Mutating a minibinder against a Cytophagales STAS/SEC14 protein

The target is a STAS/SEC14 domain-containing protein from Cytophagales.

Target sequence: MAIVYRTSYLLLHHDPTGATIETEWQGFVNSEQLRASLLEVLRLARQYRIKGYIANNVLLRTIRPADQDWINEVWFPEFAKLGVQRLAVVVSQDGLNRMGVDNIMQRATPHLPFDTQHFADAQAARQWAAVASTGRTQLA

Starting binder: QRRSQRGFDDFFRRMRRSDPRDPRRAIEYLRDILRDIDELLRLGEEDIDEEFREWLRDIERRVRELLRRLERIERRERRQ

All structures and binding outcomes here come from computation, and none from experiment.

The first variant mutates the binder with L40W and F52E, and it is predicted to bind far worse than the start. Originally, Leu40 rests against target Phe28 and Thr62, and Phe52 against target Phe28, Arg64 and Pro65. The model cannot place the variant reliably, so its contacts are unknown. Tryptophan may be too bulky for the leucine's space, but the two effects can't be separated.

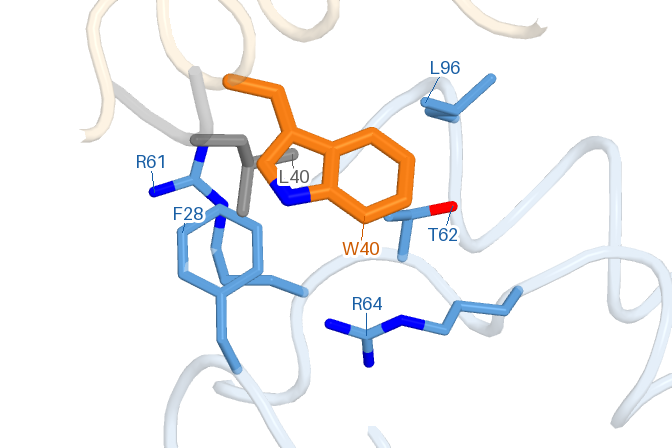
L40W beside target Phe28, Arg61 and Thr62, with the old side chain gray, the new one orange and target residues blue. Dashes in these pictures mark polar contacts in a single prediction; the text goes by what most predictions agree on, which may be fewer bonds.

F11A, also made on the starting design, ranks lower. Both phenylalanine and alanine touch target Met99, but a methyl group presumably covers much less of that hydrophobic side chain. Nearby, binder Ser4 loses its contacts with target Pro65 and its backbone hydrogen bond to target Asp69.

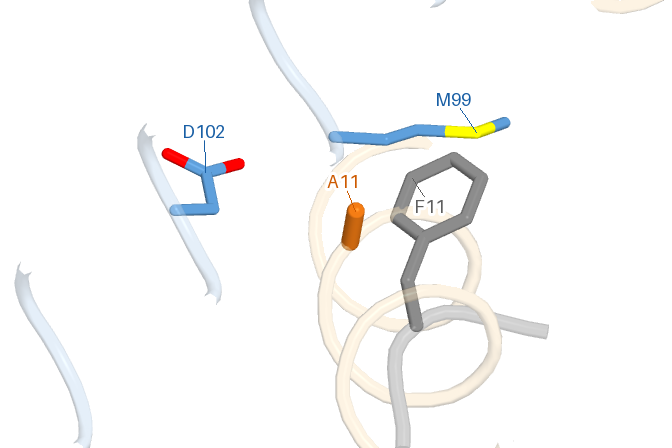
F11A near target Met99 and Asp102, with the old binder overlaid on the new pose.

With R3F, Q5G and L40H, predicted affinity decreases. Binder position 3 leaves the like-charged target Arg107 and meets target Pro65, while position 5 has no lasting contact either way. His40 keeps the leucine's partners, adds target Arg61 and Leu96, and hydrogen bonds to Arg61 and the Thr62 backbone. The binder also shifts, gaining contacts such as a salt bridge from its Arg14 to target Asp102, while its Ser4 again lets go of target Pro65. With so much gained, the contacts don't readily explain the drop.

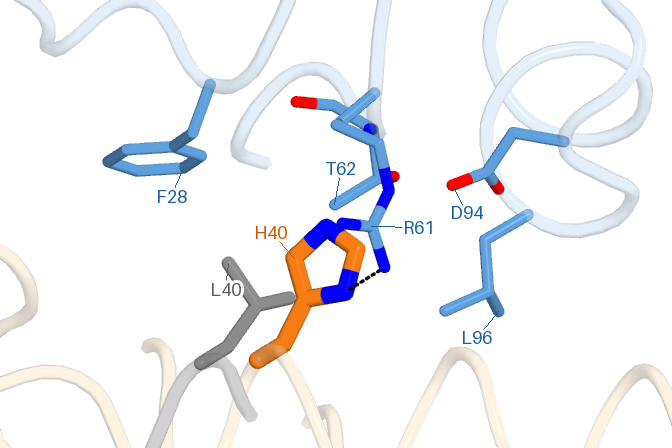
L40H among target Phe28, Arg61, Thr62 and Leu96.

Pairing D47S with F52W gives a variant that is less likely to bind, by the model. Binder Asp47 only grazes target Phe28 and Asn30 beforehand, and no dependable structure emerges afterward. The larger ring may fit poorly where Phe52 lies against target Arg64 and Pro65, though losing the aspartate could matter too.

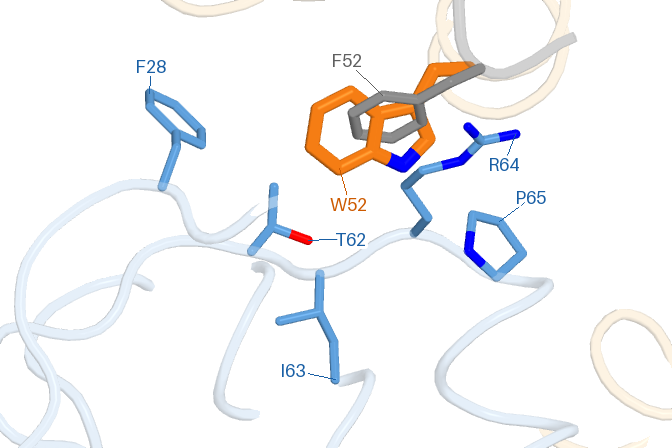
F52W beside target Phe28, Arg64 and Pro65.

F8M, Y29L and E39L together leave predicted affinity about the same, so the start remains the running best. Met8 keeps target Met99 but drops Gln68. Leu29 gives up the tyrosine's hydrogen bond to the target Gly95 backbone, and Leu39 cannot form the glutamate's salt bridge with target Arg61. Some hydrogen bonds elsewhere go too, while binder Ile37 and Ile59 settle against target Leu96. Either the lost contacts are worth little or the new packing offsets them.

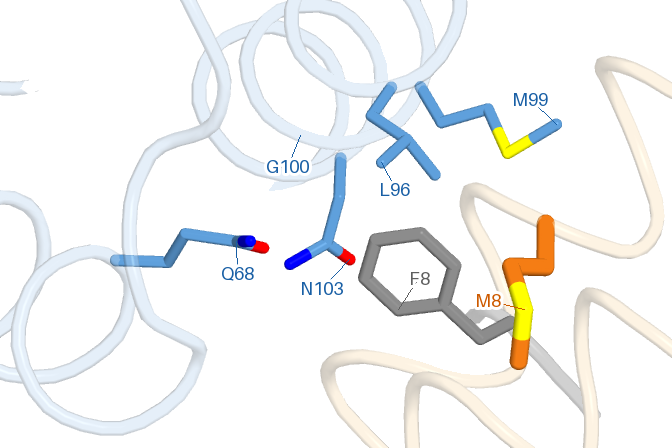
F8M near target Gln68, Met99 and Asn103.

A variant carrying R3P, S4N, Y29R and L40Q ranks far lower and has no trustworthy bound structure. All four original residues touch the target, with Ser4 hydrogen bonding to target Pro65 and Asp69. Proline might disturb the start of the first helix, and glutamine might suit target Phe28 less than leucine does, but no single cause is isolated.

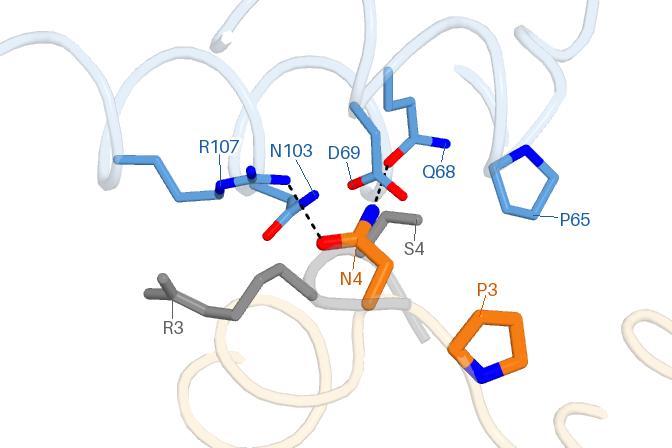
S4N and R3P near target Pro65, Asp69 and Arg107.

Combining R2Y, D49W and W55L makes predicted affinity decrease sharply. In the running best, Arg2 touches target Ala66, Asp49 forms a salt bridge with target Arg64, and Trp55 lies on target Pro65. The variant's placement is uncertain, but it removes a complementary charge and shrinks a broad ring, and either could be costly.

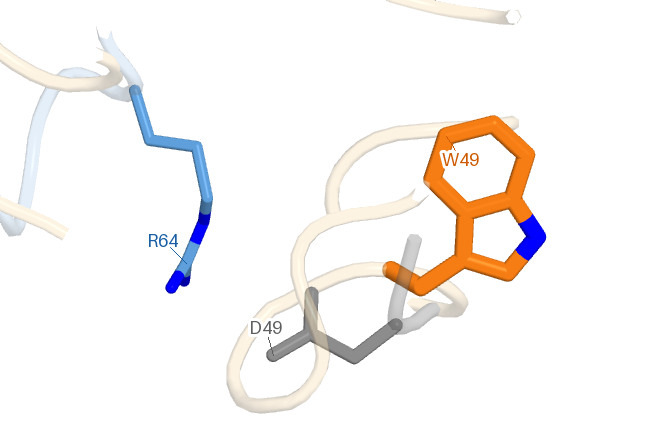
D49W beside target Arg64, with the variant overlaid on the earlier design's pose.

R2Q with G7K ranks about level with the start and is not kept. Gln2 loses the contact with target Ala66. Where Gly7 only skims target Asn103, Lys7 makes a backbone hydrogen bond to it, touches target Gln68 and pairs with target Asp69. Binder Arg3 and Arg14 gain salt bridges to target Glu73 and Asp102, respectively, while binder Ser4 loses hydrogen bonds. The new ion pairs bring no net benefit, perhaps because charged groups must shed water to form them.

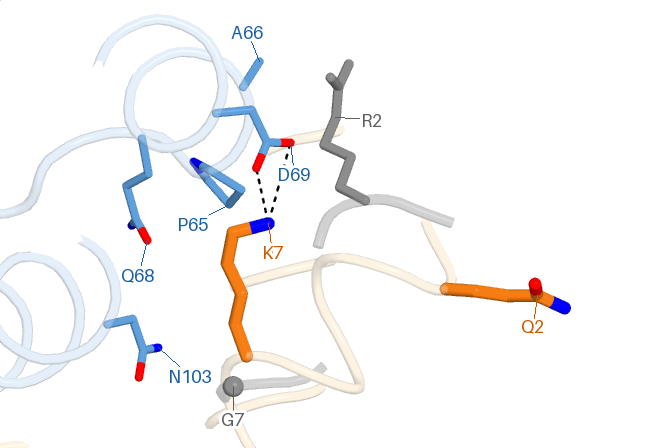
G7K and R2Q near target Ala66, Gln68, Asp69 and Asn103.

Y29R plus D36S is predicted to bind better and becomes the running best. Binder Asp36 has a salt bridge with target Arg61 but also sits close to the negative target Asp94. Ser36 instead hydrogen bonds to Asp94 and touches target Leu96. Arg29 gives up the tyrosine's contacts with target Gly95 and Arg98 and just brushes Asp102. Relief of charge repulsion at position 36 is a plausible reason, although neither mutation is tested alone.

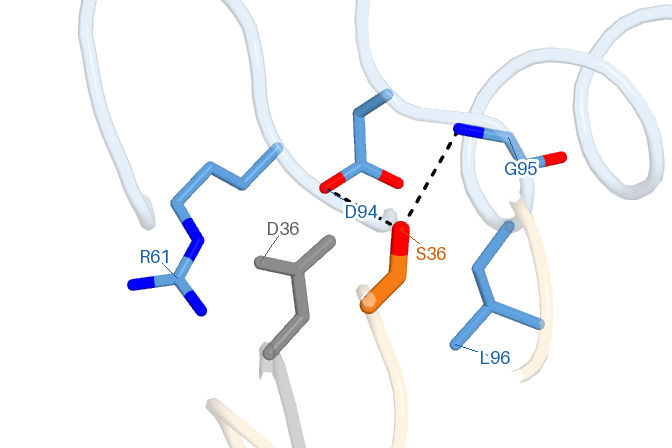
D36S among target Arg61, Asp94 and Leu96.

On that background, F52D ranks higher and is carried forward. Phenylalanine's packing against target Phe28 and Pro65 goes, but Asp52 stays against target Arg64 and now forms a salt bridge with it. Binder Trp55 also gains contact with target Thr62 and Arg64. This single mutation suggests that a short acid suits the spot better than a ring. The earlier F52E offers the same charge, so that variant's loss may come from L40W or from glutamate's extra length.

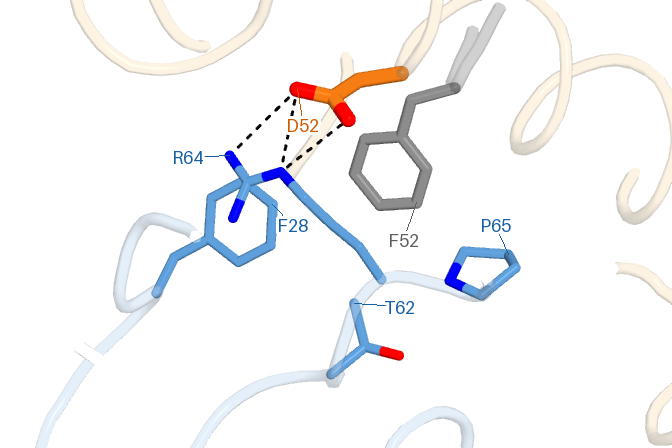
F52D beside target Phe28, Arg64 and Pro65.

Adding Q1S, R3A, G7A and F8Q increases predicted affinity, and all four stay. Ala7 nestles against target Asn103 and Arg107, where glycine makes hardly any contact. Position 1 stays free, Ala3 makes only glancing contacts in place of an arginine that by now has no steady partner, and Gln8 largely gives up the phenylalanine's packing on target Met99. Binder Trp55 loses target Arg64. Alanine favors helices much more than glycine does, which may help, but the credit belongs to the group.

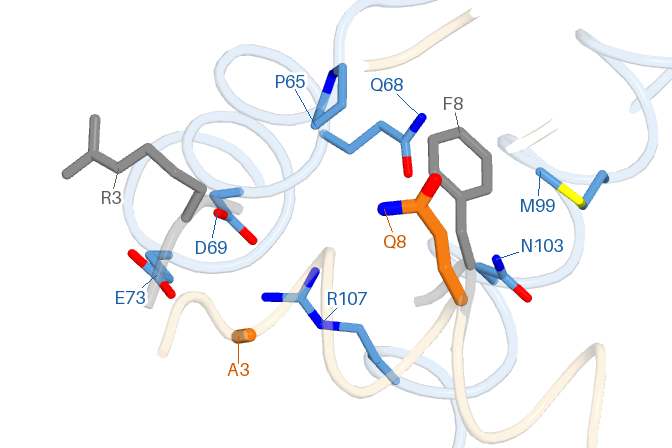
F8Q and R3A near target Asp69, Met99, Asn103 and Arg107.

The variant with Q8W, D32Y and S36R is far less likely to bind, by the model, which finds no convincing placement for it. The running best has a salt bridge from Asp32 to target Arg98, and hydrogen bonds from Ser36 to target Asp94 and the backbone of Gly95 and Leu96. Tyrosine removes that charge pairing, and arginine probably crowds the serine's site. The effect of replacing the lightly engaged Gln8 is unclear.

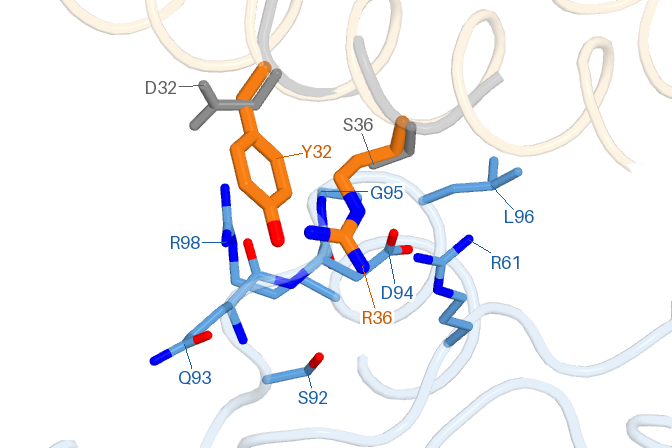
S36R and D32Y near target Asp94, Leu96 and Arg98, with the variant overlaid on the earlier design's pose.

F11M together with R14K is predicted to bind worse. The partners don't change, since binder position 11 still touches target Met99 and position 14 still hydrogen bonds to target Gln106. The contacts therefore offer no explanation, although a preference for a ring at position 11 would fit both this result and F11A.

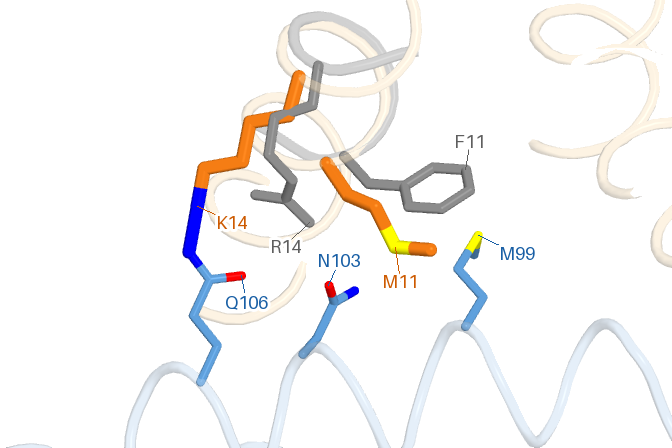
F11M and R14K beside target Met99, Asn103 and Gln106.

W55L on its own ranks far lower. Binder Trp55 spans target Thr62, Pro65 and Leu96, whereas leucine reaches only Pro65. Binder Phe12 and Ile59 pick up packing, and binder Arg14 loses its hydrogen bond to target Gln106. The likely lesson is that the broad indole ring bridges parts of the target that a smaller hydrophobic side chain cannot.

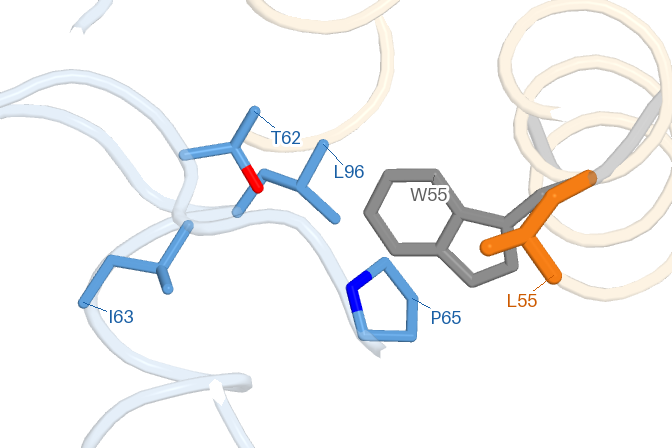
W55L among target Thr62, Pro65 and Leu96.

With S4L, S36G and L40T, the binder is predicted to bind better, making this the running best. Leu4 keeps target Pro65 but drops the serine's hydrogen bonds to target Asp69. Gly36 only grazes target Asp94 and Leu96, and Thr40 keeps target Thr62 while releasing Phe28. Elsewhere, binder Phe12 gains target Met99, Ile37 replaces Ile33 against target Leu96, and Arg14 leaves target Gln106 to take over from binder Arg29 in pairing with target Asp102. Smaller residues at 36 and 40 may let the helices seat better, and the Ser36 hydrogen bonds appear dispensable in this setting.

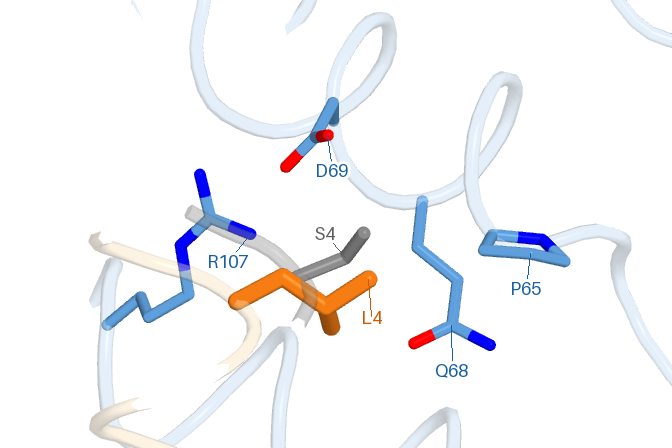
S4L near target Pro65, Gln68 and Asp69.

F12M, D32L, I37L and T40R together cause a large decrease in predicted affinity. The replaced residues contact target Met99, Arg98, Leu96 and Thr62, respectively, and the new contacts can't be modelled reliably. Leu32 cannot keep the salt bridge, and Arg40 brings a long positive side chain toward a target loop that already carries Arg61 and Arg64. Both are reasonable suspects, though neither is isolated.

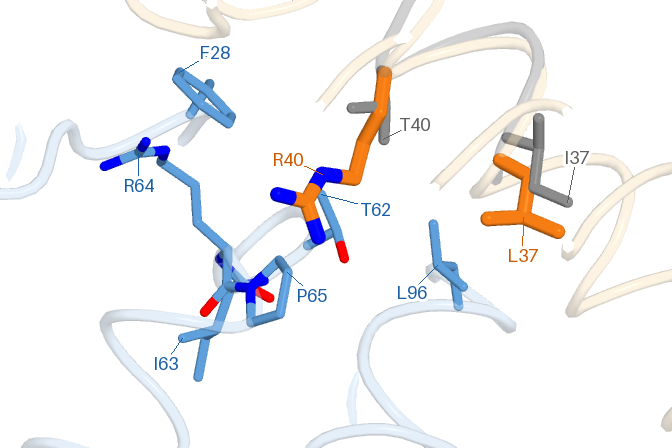
T40R and I37L near target Thr62, Arg64 and Leu96, with the variant overlaid on the earlier design's pose.

The best design overall carries Q1S, R3A, S4L, G7A, F8Q, Y29R, D36G, L40T and F52D. It ranks far higher than the start, and its interface is predicted with confidence.

Final binder: SRALQRAQDDFFRRMRRSDPRDPRRAIERLRDILRGIDETLRLGEEDIDEEDREWLRDIERRVRELLRRLERIERRERRQ

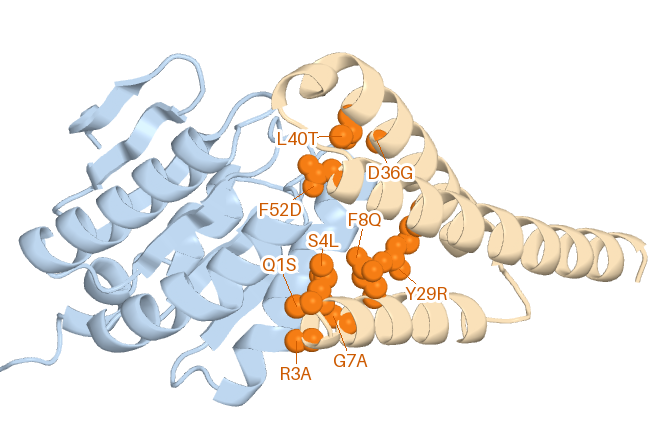
The whole final complex, with the target pale blue, the binder pale orange and side chains that differ from the start as orange spheres.

The predictions favor a binder that covers target Pro65, Leu96 and Met99 with hydrophobic side chains. Single mutations make the clearest case for a broad aromatic at binder Trp55 and a ring at Phe11. In the final model, binder Leu4, Phe12, Ile33, Ile37 and Ile59 complete that surface.

Around it, the predictions favor acids facing the target's arginines. Binder Asp52 against target Arg64 has direct support. Binder Asp49 against the same arginine and Asp32 against target Arg98 look worth keeping, on evidence from combined mutations only, while the pairing of binder Glu39 with target Arg61 seems more negotiable.

Small residues accompany the predicted gains at binder positions 7 (alanine), 36 (serine or glycine) and 40 (threonine), though always alongside other mutations. By the model, the things to avoid are shrinking Trp55 or Phe11, and probably also putting bulky side chains at 36 or 40, leaving an acid beside target Asp94, or removing the acids that meet target Arg64 and Arg98.